# Fitting a minibinder to CheW

The binder covers a largely nonpolar surface of the chemotaxis protein CheW from a Myxococcales bacterium, where the C-terminal helix meets neighbouring strands and loops, with acidic side chains along the rim. The 86-residue binder lays its third helix across this surface, while its first helix reaches the target's C-terminal end.

Target sequence: MSELPVPDDSVSGNRLMTFEVGGNVYGLPISEILEVVEQSGFSCVPTLPRELGGVMNWHGEALPVVAPHLLLGGSPVVARESGTPQQFLVVTDGLDVVAQLGLPIDFVSGLVDGEPGRARGEDVVVERRTVDDRVVSVINPQRLVARAAKIIEGAVA

Starting binder: SKELRKLRKKLFKDPKEFAEKNKDDEAKTRKFIEKKQQEFVKEVFKAAGGHGSHEVNQFIFVALVLLDFLMNRRFRLERRKRAAAQ

This is the structural model for those sequences.
Amino acid sequence: MSELPVPDDSVSGNRLMTFEVGGNVYGLPISEILEVVEQSGFSCVPTLPRELGGVMNWHGEALPVVAPHLLLGGSPVVARESGTPQQFLVVTDGLDVVAQLGLPIDFVSGLVDGEPGRARGEDVVVERRTVDDRVVSVINPQRLVARAAKIIEGAVA
Amino acid sequence: SKELRKLRKKLFKDPKEFAEKNKDDEAKTRKFIEKKQQEFVKEVFKAAGGHGSHEVNQFIFVALVLLDFLMNRRFRLERRKRAAAQ
């Protein structure tokens, strides 16, 4: 009786796309980023706080945009006005391949091999790694979108 | 304006309450939402004096998109809960 169960196959290789917001470096699994787009901003509403964000157009779909500091922390970054180029990540929530959110970013900085860290607690950032002398904060996409939904719900209540 | 904010609050409140009471009938809730969206558009134009200014149009547009986002997310989460319970 020497046979043991075969270990579960580990599928490695979900790479992280890294990007910067306000001088901080973040990573999202590349499988949850549908597109990196550049647009001249997004639509704001006078009766909503400007730092909430607004709505962006993506291939004829309207996606919510939430200010990165509300989702990730750090100092507020003033959303660029219409006519000023802005980079966005179009992200899923990790549950299916459906665009959920436009995330404003400063720029894409690279790709990193390796698995995302294990999610603990309730934080959107689930891991920090050192890559080339920079700290990369790894984001859980499901928690990112869930926090965006809570922020939007609170703003419209 | 205070009137527009009140209309927006109702737009988000009524579908949320209806969805809570009708968790097992997504199609019924979607029909209710469509009706409430149409009412919202009419009421906002009335409150704005019947004119479709850029600000009024953006207010309507953003409100409708945000409601769609929140309700579609609610429906997806409810469907996943039911699938896991079976």
């Amino acid at each position: 009786m020497s046979e043991l169960p075969v270990p579960d196959d580990s599928v490695s290789g979900n790479r992280l796309m890294t990007f910067e917001v306000g001088g901080n470096v973040y990573g999202l699994p590349i499988s949850e980023i549908l597109e990196v787009v550049e647009q001249s901003g997004f639509s704001c509403v006078p009766t909503l706080p400007r730092e909430l964000g607004g709505v962006m157009n993506w291939h004829g779909e309207a996606l919510p945009v939430v200010a990165p500091h509300l989702l990730l922390g750090g100092s507020p970054v003033v959303a660029r006005e219409s006519g000023t180029p802005q980079q966005f990540l179009v992200v899923t929530d990790g549950l299916d391949v459906v665009a959920q959110l436009g995330l404003p970013i400063d720029f894409v900085s690279g790709l990193v091999d390796g698995e995302p860290g294990r999610a603990r607690g309730e934080d959107v950032v689930v891991e920090r790694r050192t890559v080339d002398d920079r700290v990369v904060s790894v984001i859980n996409p499901q928690r990112l979108v869930a926090r965006a939904a809570k922020i939007i719900e609170g703003a419209v209540a | 304006s205070k009137e527009l904010r009140k209309l927006r609050k109702k737009l988000f409140k009524d579908p949320k309450e209806f969805a809570e009471k009708n968790k097992d009938d997504e199609a019924k809730t979607r029909k209710f939402i469509e009706k409430k969206q149409q009412e919202f558009v009419k009421e906002v134009f009335k409150a704005a004096g019947g004119h479709g200014s850029h600000e009024v149009n953006q207010f309507i547009f953003v409100a409708l998109v945000l409601l769609d986002f929140l309700m579609n997310r609610r429906f997806r989460l409810e469907r996943r809960k039911r699938a896991a319970a079976q």

All structures and outcomes here come from prediction, not from laboratory measurement. Each variant is built on and compared with the reference, the best design so far, which is initially the starting binder.

## 1. F69H + R73Y + R80K

On binder helix 3, Phe69 packs against target Pro64, Ala149 and Ile152. Binder Arg73 pairs with target Asp93 and touches Ala146, while binder Arg80 rests on target Leu95.

The changes are predicted to destabilize the complex and are dropped. His69 keeps target Pro64 and hydrogen-bonds to the Gln100 backbone, but leaves Ala149 and Ile152. Tyr73 trades the salt bridge for packing along the target helix, and Lys80 keeps Leu95. Lost nonpolar contact at 69 may contribute.

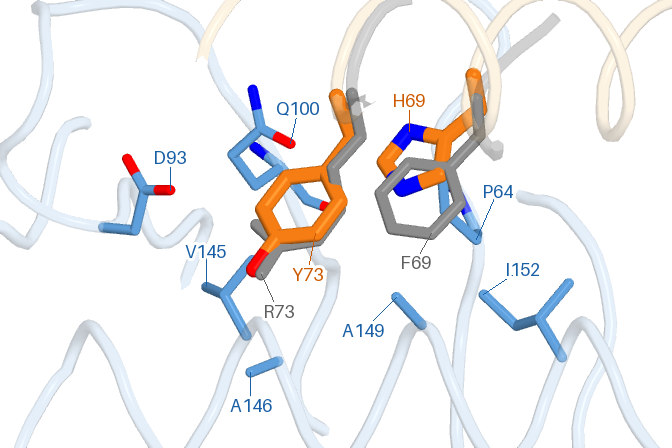
R73Y and F69H near target Pro64, Asp93, Gln100 and Ala149, with old side chains gray, new ones orange and target residues blue. Each close-up shows one of several predicted models, with close polar atoms joined by dashes; some don't hold up in repeat predictions, and the text doesn't count them.

## 2. F12L + E55L + L70V

Binder Phe12, on helix 1, lies against target Val156. On helix 3, Glu55 grazes target Pro46, and Leu70 packs on target Ala149, Ile152 and Glu153.

Computed binding falls sharply, and the model cannot place the binder reliably. Shortening two packing side chains may loosen the fit, though neither can be singled out.

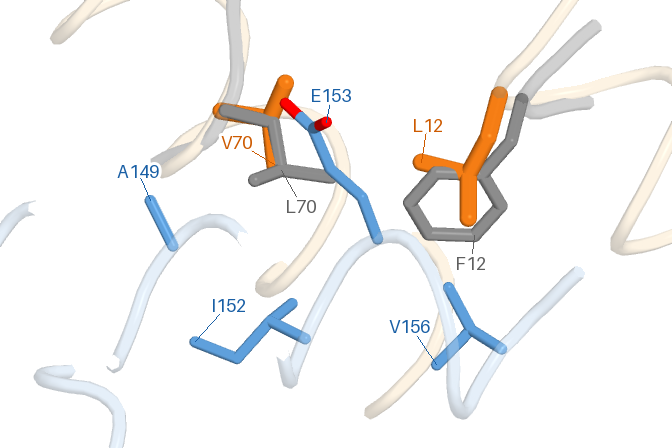
L70V and F12L beside target Ala149, Ile152, Glu153 and Val156.

## 3. F12K

This change replaces the binder ring on target Val156 with a flexible, charged chain.

It is expected to reduce affinity greatly, and no dependable bound structure emerges. Lysine evidently cannot stand in for phenylalanine in this design, but the contacts do not reveal why.

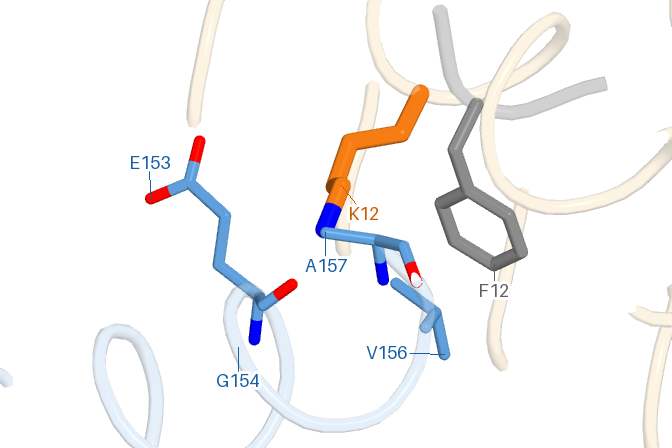
F12K overlaid on the reference pose, with target Glu153, Val156 and Ala157.

## 4. R8M + L66Q + L70M

Binder Arg8, on helix 1, hydrogen-bonds to target Thr47 and packs on Leu48. Binder Leu66 and Leu70 both touch target Ile152.

Together the changes are predicted to destabilize the complex severely, leaving its geometry uncertain. Methionine cannot make arginine's hydrogen bond, and glutamine brings an amide to a nonpolar patch; either could matter.

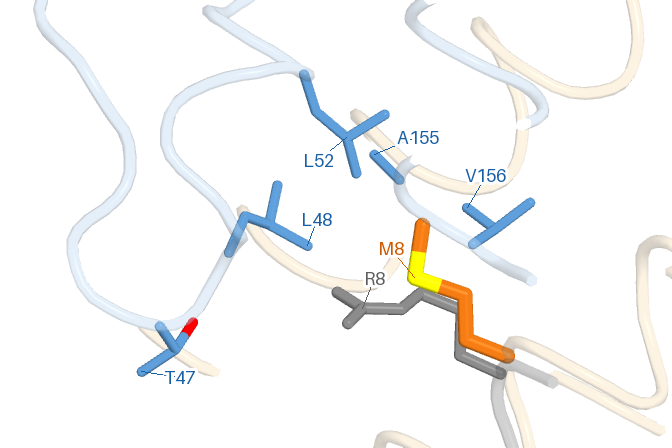
R8M near target Thr47, Leu48, Ala155 and Val156.

## 5. L66F

Binder Leu66, midway along helix 3, contacts only target Ile152.

Computed binding goes up, and this variant becomes the reference. Phe66 retains Ile152 and also reaches target Gly54 and Pro64, so the ring probably fills space that leucine leaves open. The gain comes despite binder Lys16 losing its salt bridge to target Glu153.

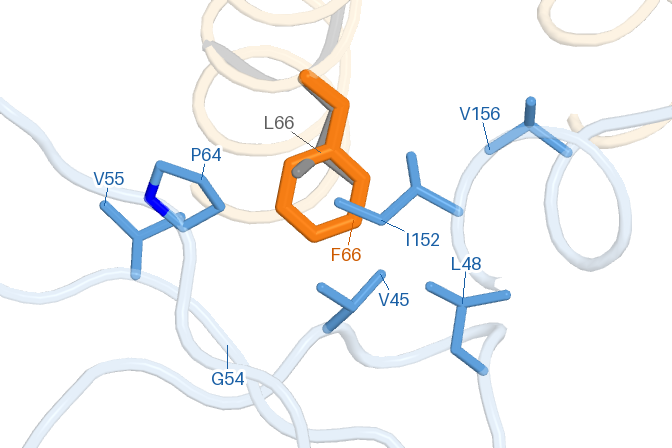
L66F among target Gly54, Val55, Pro64 and Ile152.

## 6. V65S + L70E + R73A

Binder Val65 sits on the target strand residues Val55 and Ala62. Binder Leu70 lies along the target helix, and Arg73 bridges to target Asp93 while packing on Val145 and Ala146.

Affinity is expected to drop steeply, with no convincing docked arrangement. Two side chains shrink and a carboxylate arrives near target Glu153, so lost packing and repulsion are both plausible.

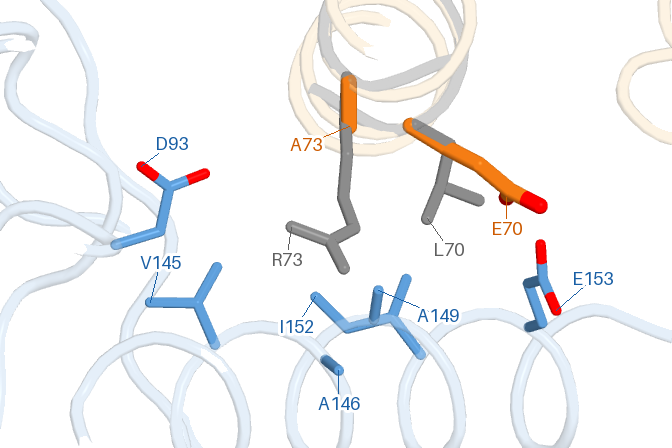
R73A and L70E overlaid on the reference pose, near target Asp93, Ala149 and Glu153.

## 7. F61H + V65T

Binder Phe61 and Val65, a helical turn apart, both pack on target Val55 and Ala62.

The pair is predicted to stabilize the complex and is carried forward. His61 keeps only Val55, while Thr65, shaped much like valine, keeps both partners. This patch apparently tolerates some polarity, although the contacts do not explain the gain.

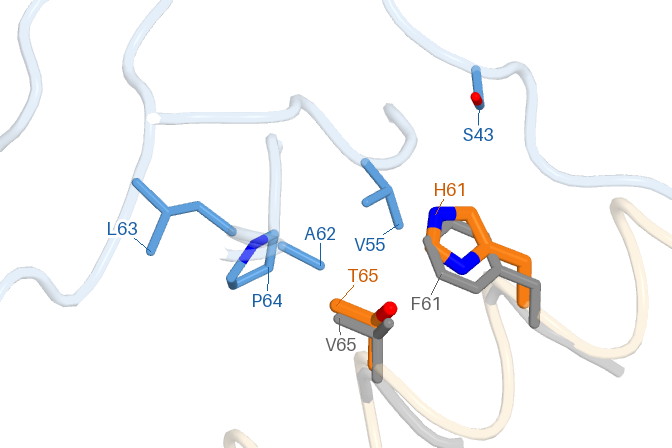
V65T and F61H against target Val55, Ala62 and Pro64.

## 8. F12G + E55Q

Binder Phe12 still rests on target Val156, and binder Glu55 only brushes target Pro46.

Computed binding goes down heavily, and the binder's position becomes unclear. Glycine removes the side chain and may weaken helix 1, but its effect is not separated from that of Gln55.

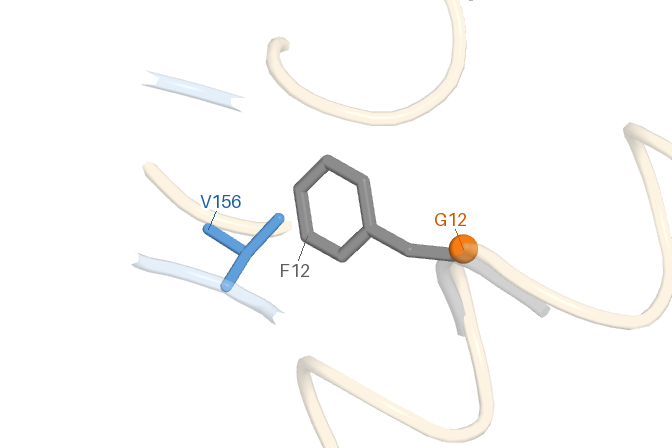
F12G overlaid on the reference pose, beside target Val156.

## 9. P15L + N57K

Neither binder Pro15, on helix 1, nor Asn57, on helix 3, makes steady contact with CheW.

These changes are expected to enhance affinity, and the reference takes both. The new residues also stay clear of the target, but binder Phe12 now reaches target Glu153 and Ala157, and binder Lys16 regains its salt bridge to Glu153. The effect is presumably indirect, perhaps a reseating of helix 1.

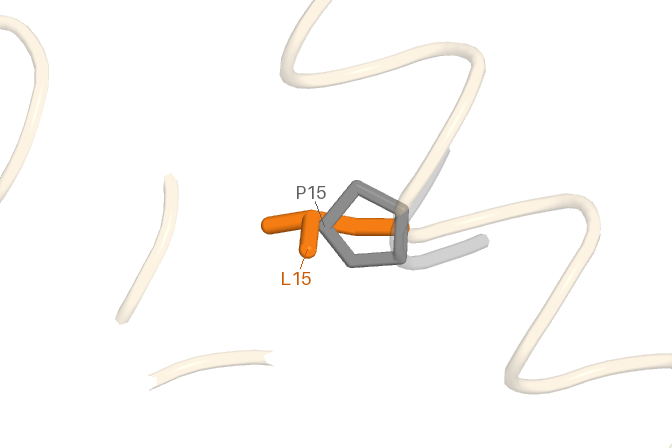
P15L, with no target residue close enough to be drawn.

## 10. L70K + R73E

Binder Leu70 covers target Ala149, Ile152 and Glu153. Binder Arg73 pairs with target Asp93 and packs on Ala146 and Ala149.

A large destabilization of the complex is predicted, without a trustworthy binding mode. Glu73 would face a like charge at Asp93, and Lys70 would bring charge to a mostly nonpolar contact, so either may be responsible.

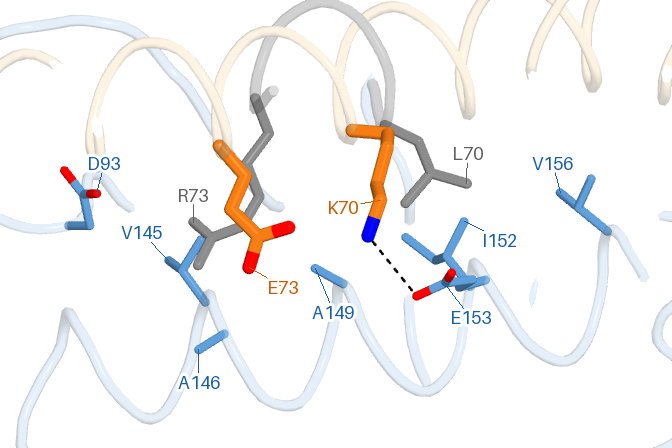
L70K and R73E near target Asp93, Ala149, Ile152 and Glu153.

## 11. F12N + F59N

Binder Phe12 now spans target Glu153, Val156 and Ala157, whereas Phe59, on helix 3, has no persistent target contact in this reference.

Computed binding is essentially unchanged, so the reference stays. Asn12 only skims Val156 and Ala157, Asn59 remains unengaged, and binder Arg80 gains a salt bridge to target Asp93. The ring at 12 is therefore dispensable in this setting, possibly because other contacts compensate.

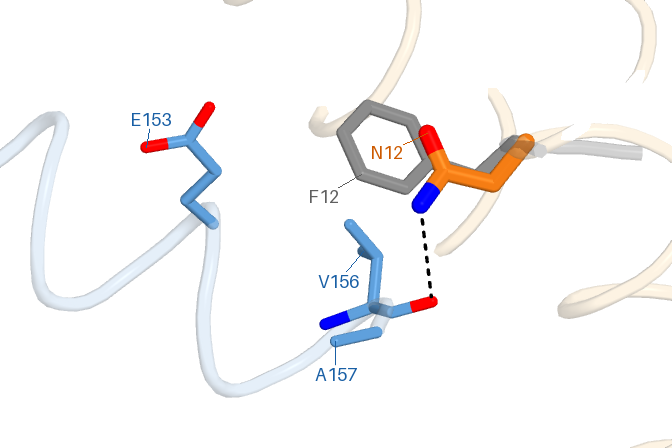
F12N beside target Glu153, Val156 and Ala157.

## 12. L4F + L64D + R73H

Binder Leu4, on helix 1, and Leu64, on helix 3, have no steady target partners. Binder Arg73 holds target Asp93 and touches Ala146 and Ala149.

The set is predicted to stabilize the complex and forms the new reference. Phe4 and Asp64 stay off the target, and His73 keeps only Ala149. Elsewhere, binder Gln58 gains a hydrogen bond to target Ser43, Thr65 reaches target Pro64, and Phe69 reaches target Ala148, while binder Arg76 loses its hydrogen bond to target Gln100. Helix 3 may settle more closely, but no single change can take the credit.

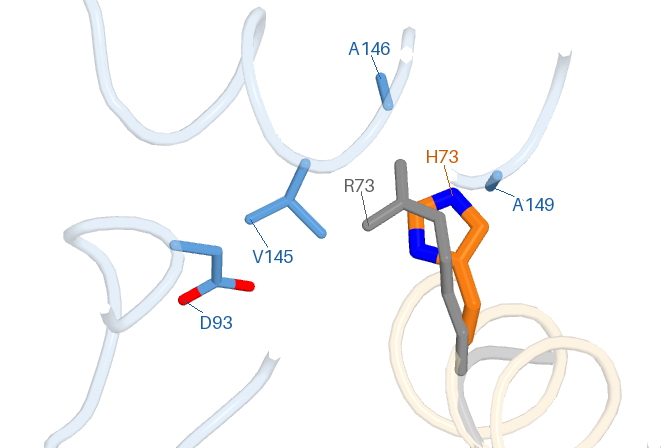
R73H near target Asp93, Val145, Ala146 and Ala149.

## 13. R8F + F12D + R80L

Binder Arg8 now hydrogen-bonds to the backbone of target Ala155 and, like Phe12, packs on target Val156. Binder Arg80 pairs with target Asp93 and leans on Leu95.

The expected reduction in affinity is large. Phe8 packs on target Leu48 and Val156, and Leu80 keeps Leu95, but both arginines' polar interactions vanish. Asp12 sits close to the like-charged target Glu153, and binder Phe66 and Leu67 lose Val156. Repulsion and lost polar contacts probably combine.

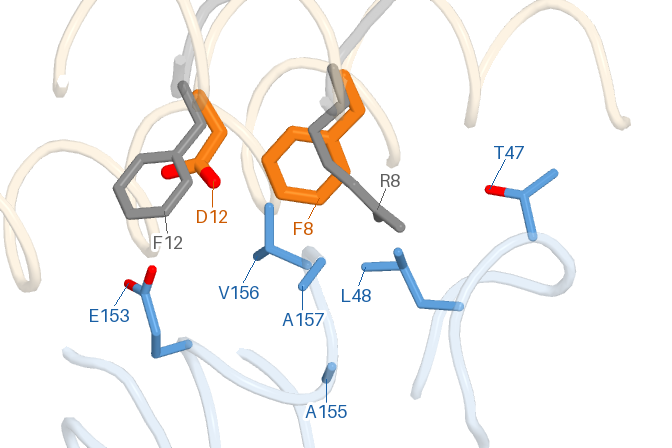
R8F and F12D near target Leu48, Glu153, Ala155 and Val156.

## 14. F69I

Binder Phe69 nestles among target Pro64, Gln100, Val145, Ala148, Ala149 and Ile152.

With this one change computed binding plunges, and no well-defined complex is found. Being nonpolar is evidently not enough: the shorter, branched isoleucine probably cannot fill the space a flat ring occupies.

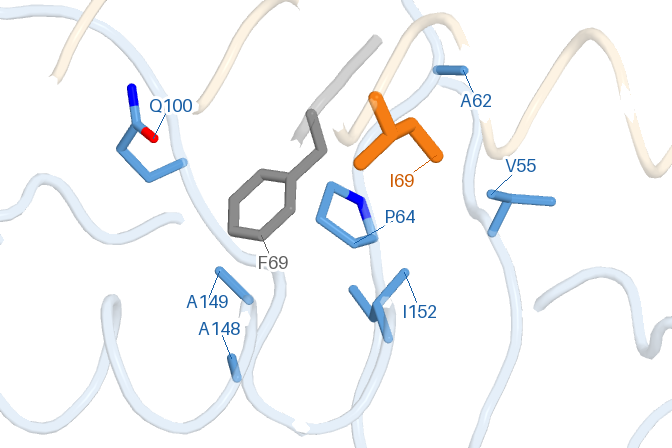
F69I among target Pro64, Gln100, Ala148, Ala149 and Ile152.

## 15. F69Y + R76Y

Binder Phe69 occupies that same pocket, and Arg76, two turns along, forms salt bridges with target Asp93 and Asp96.

The combination is predicted to destabilize the complex greatly, and the binder has no reliable placement. The added hydroxyl at 69 may not fit, but losing the charge at 76 could equally be the cause.

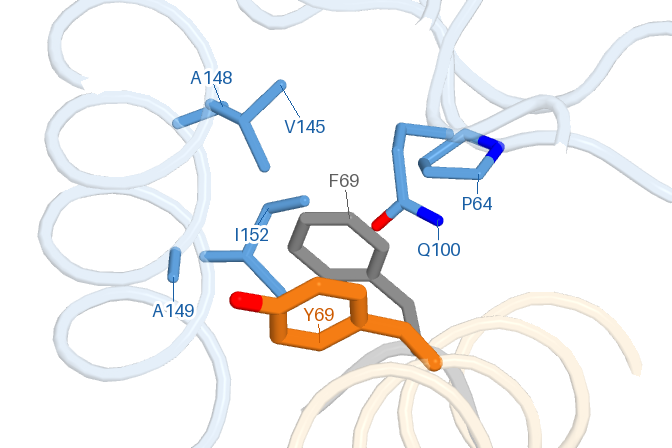
F69Y overlaid on the reference pose, with target Pro64, Gln100, Val145 and Ile152.

## 16. V62I + F69V

Binder Val62, on helix 3, packs on target Val45 and Val55, while Phe69 lies between target Pro64 and the C-terminal helix.

Affinity is expected to fall substantially, and the bound arrangement is unresolved. As with isoleucine, valine probably underfills the pocket at 69; the effect of Ile62 alone is unknown.

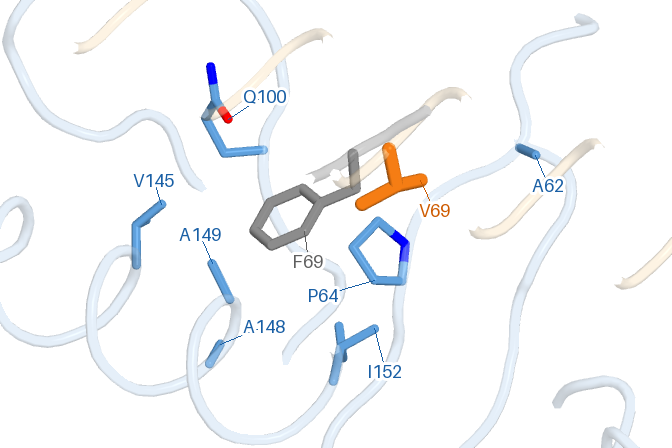
F69V among target Pro64, Val145, Ala149 and Ile152.

## What CheW wants from a binder

The best design is variant 12, carrying L4F + P15L + N57K + F61H + L64D + V65T + L66F + R73H. Its interface is confidently modelled, and its computed binding is far better than at the start.

Final binder: SKEFRKLRKKLFKDLKEFAEKNKDDEAKTRKFIEKKQQEFVKEVFKAAGGHGSHEVKQFIHVADTFLDFLMNHRFRLERRKRAAAQ

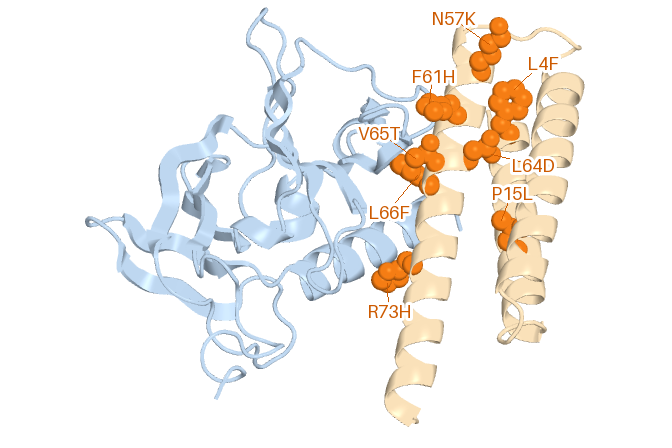
The final complex, with the target pale blue, the binder pale orange and side chains that differ from the start as orange spheres.

The predictions favor phenylalanines at binder positions 66 and 69, packed around target Pro64 and Ile152. Single changes support both, and every variant replacing Phe69 fares worse. Beside them, the favored design has Val62 and Thr65 on target Val55, Gln58 bonded to target Ser43, and Leu70 on the target helix. Smaller, longer or charged residues at 70 appear only in poorer variants, though always alongside other changes.

At the rim, the predictions favor positive charge, with binder Arg76 and Arg80 facing target Asp93, Arg76 also reaching Asp96, and binder Lys16 facing target Glu153. Position 73 can give up its salt bridge and take histidine. On helix 1, Arg8 and Phe12 cover target Val156, although asparagine at 12 is tolerated in one setting.

The modelled results argue against acidic side chains near target Asp93 or Glu153, and against branched aliphatic residues at 69. They also suggest that positions away from the interface can improve how the binder sits.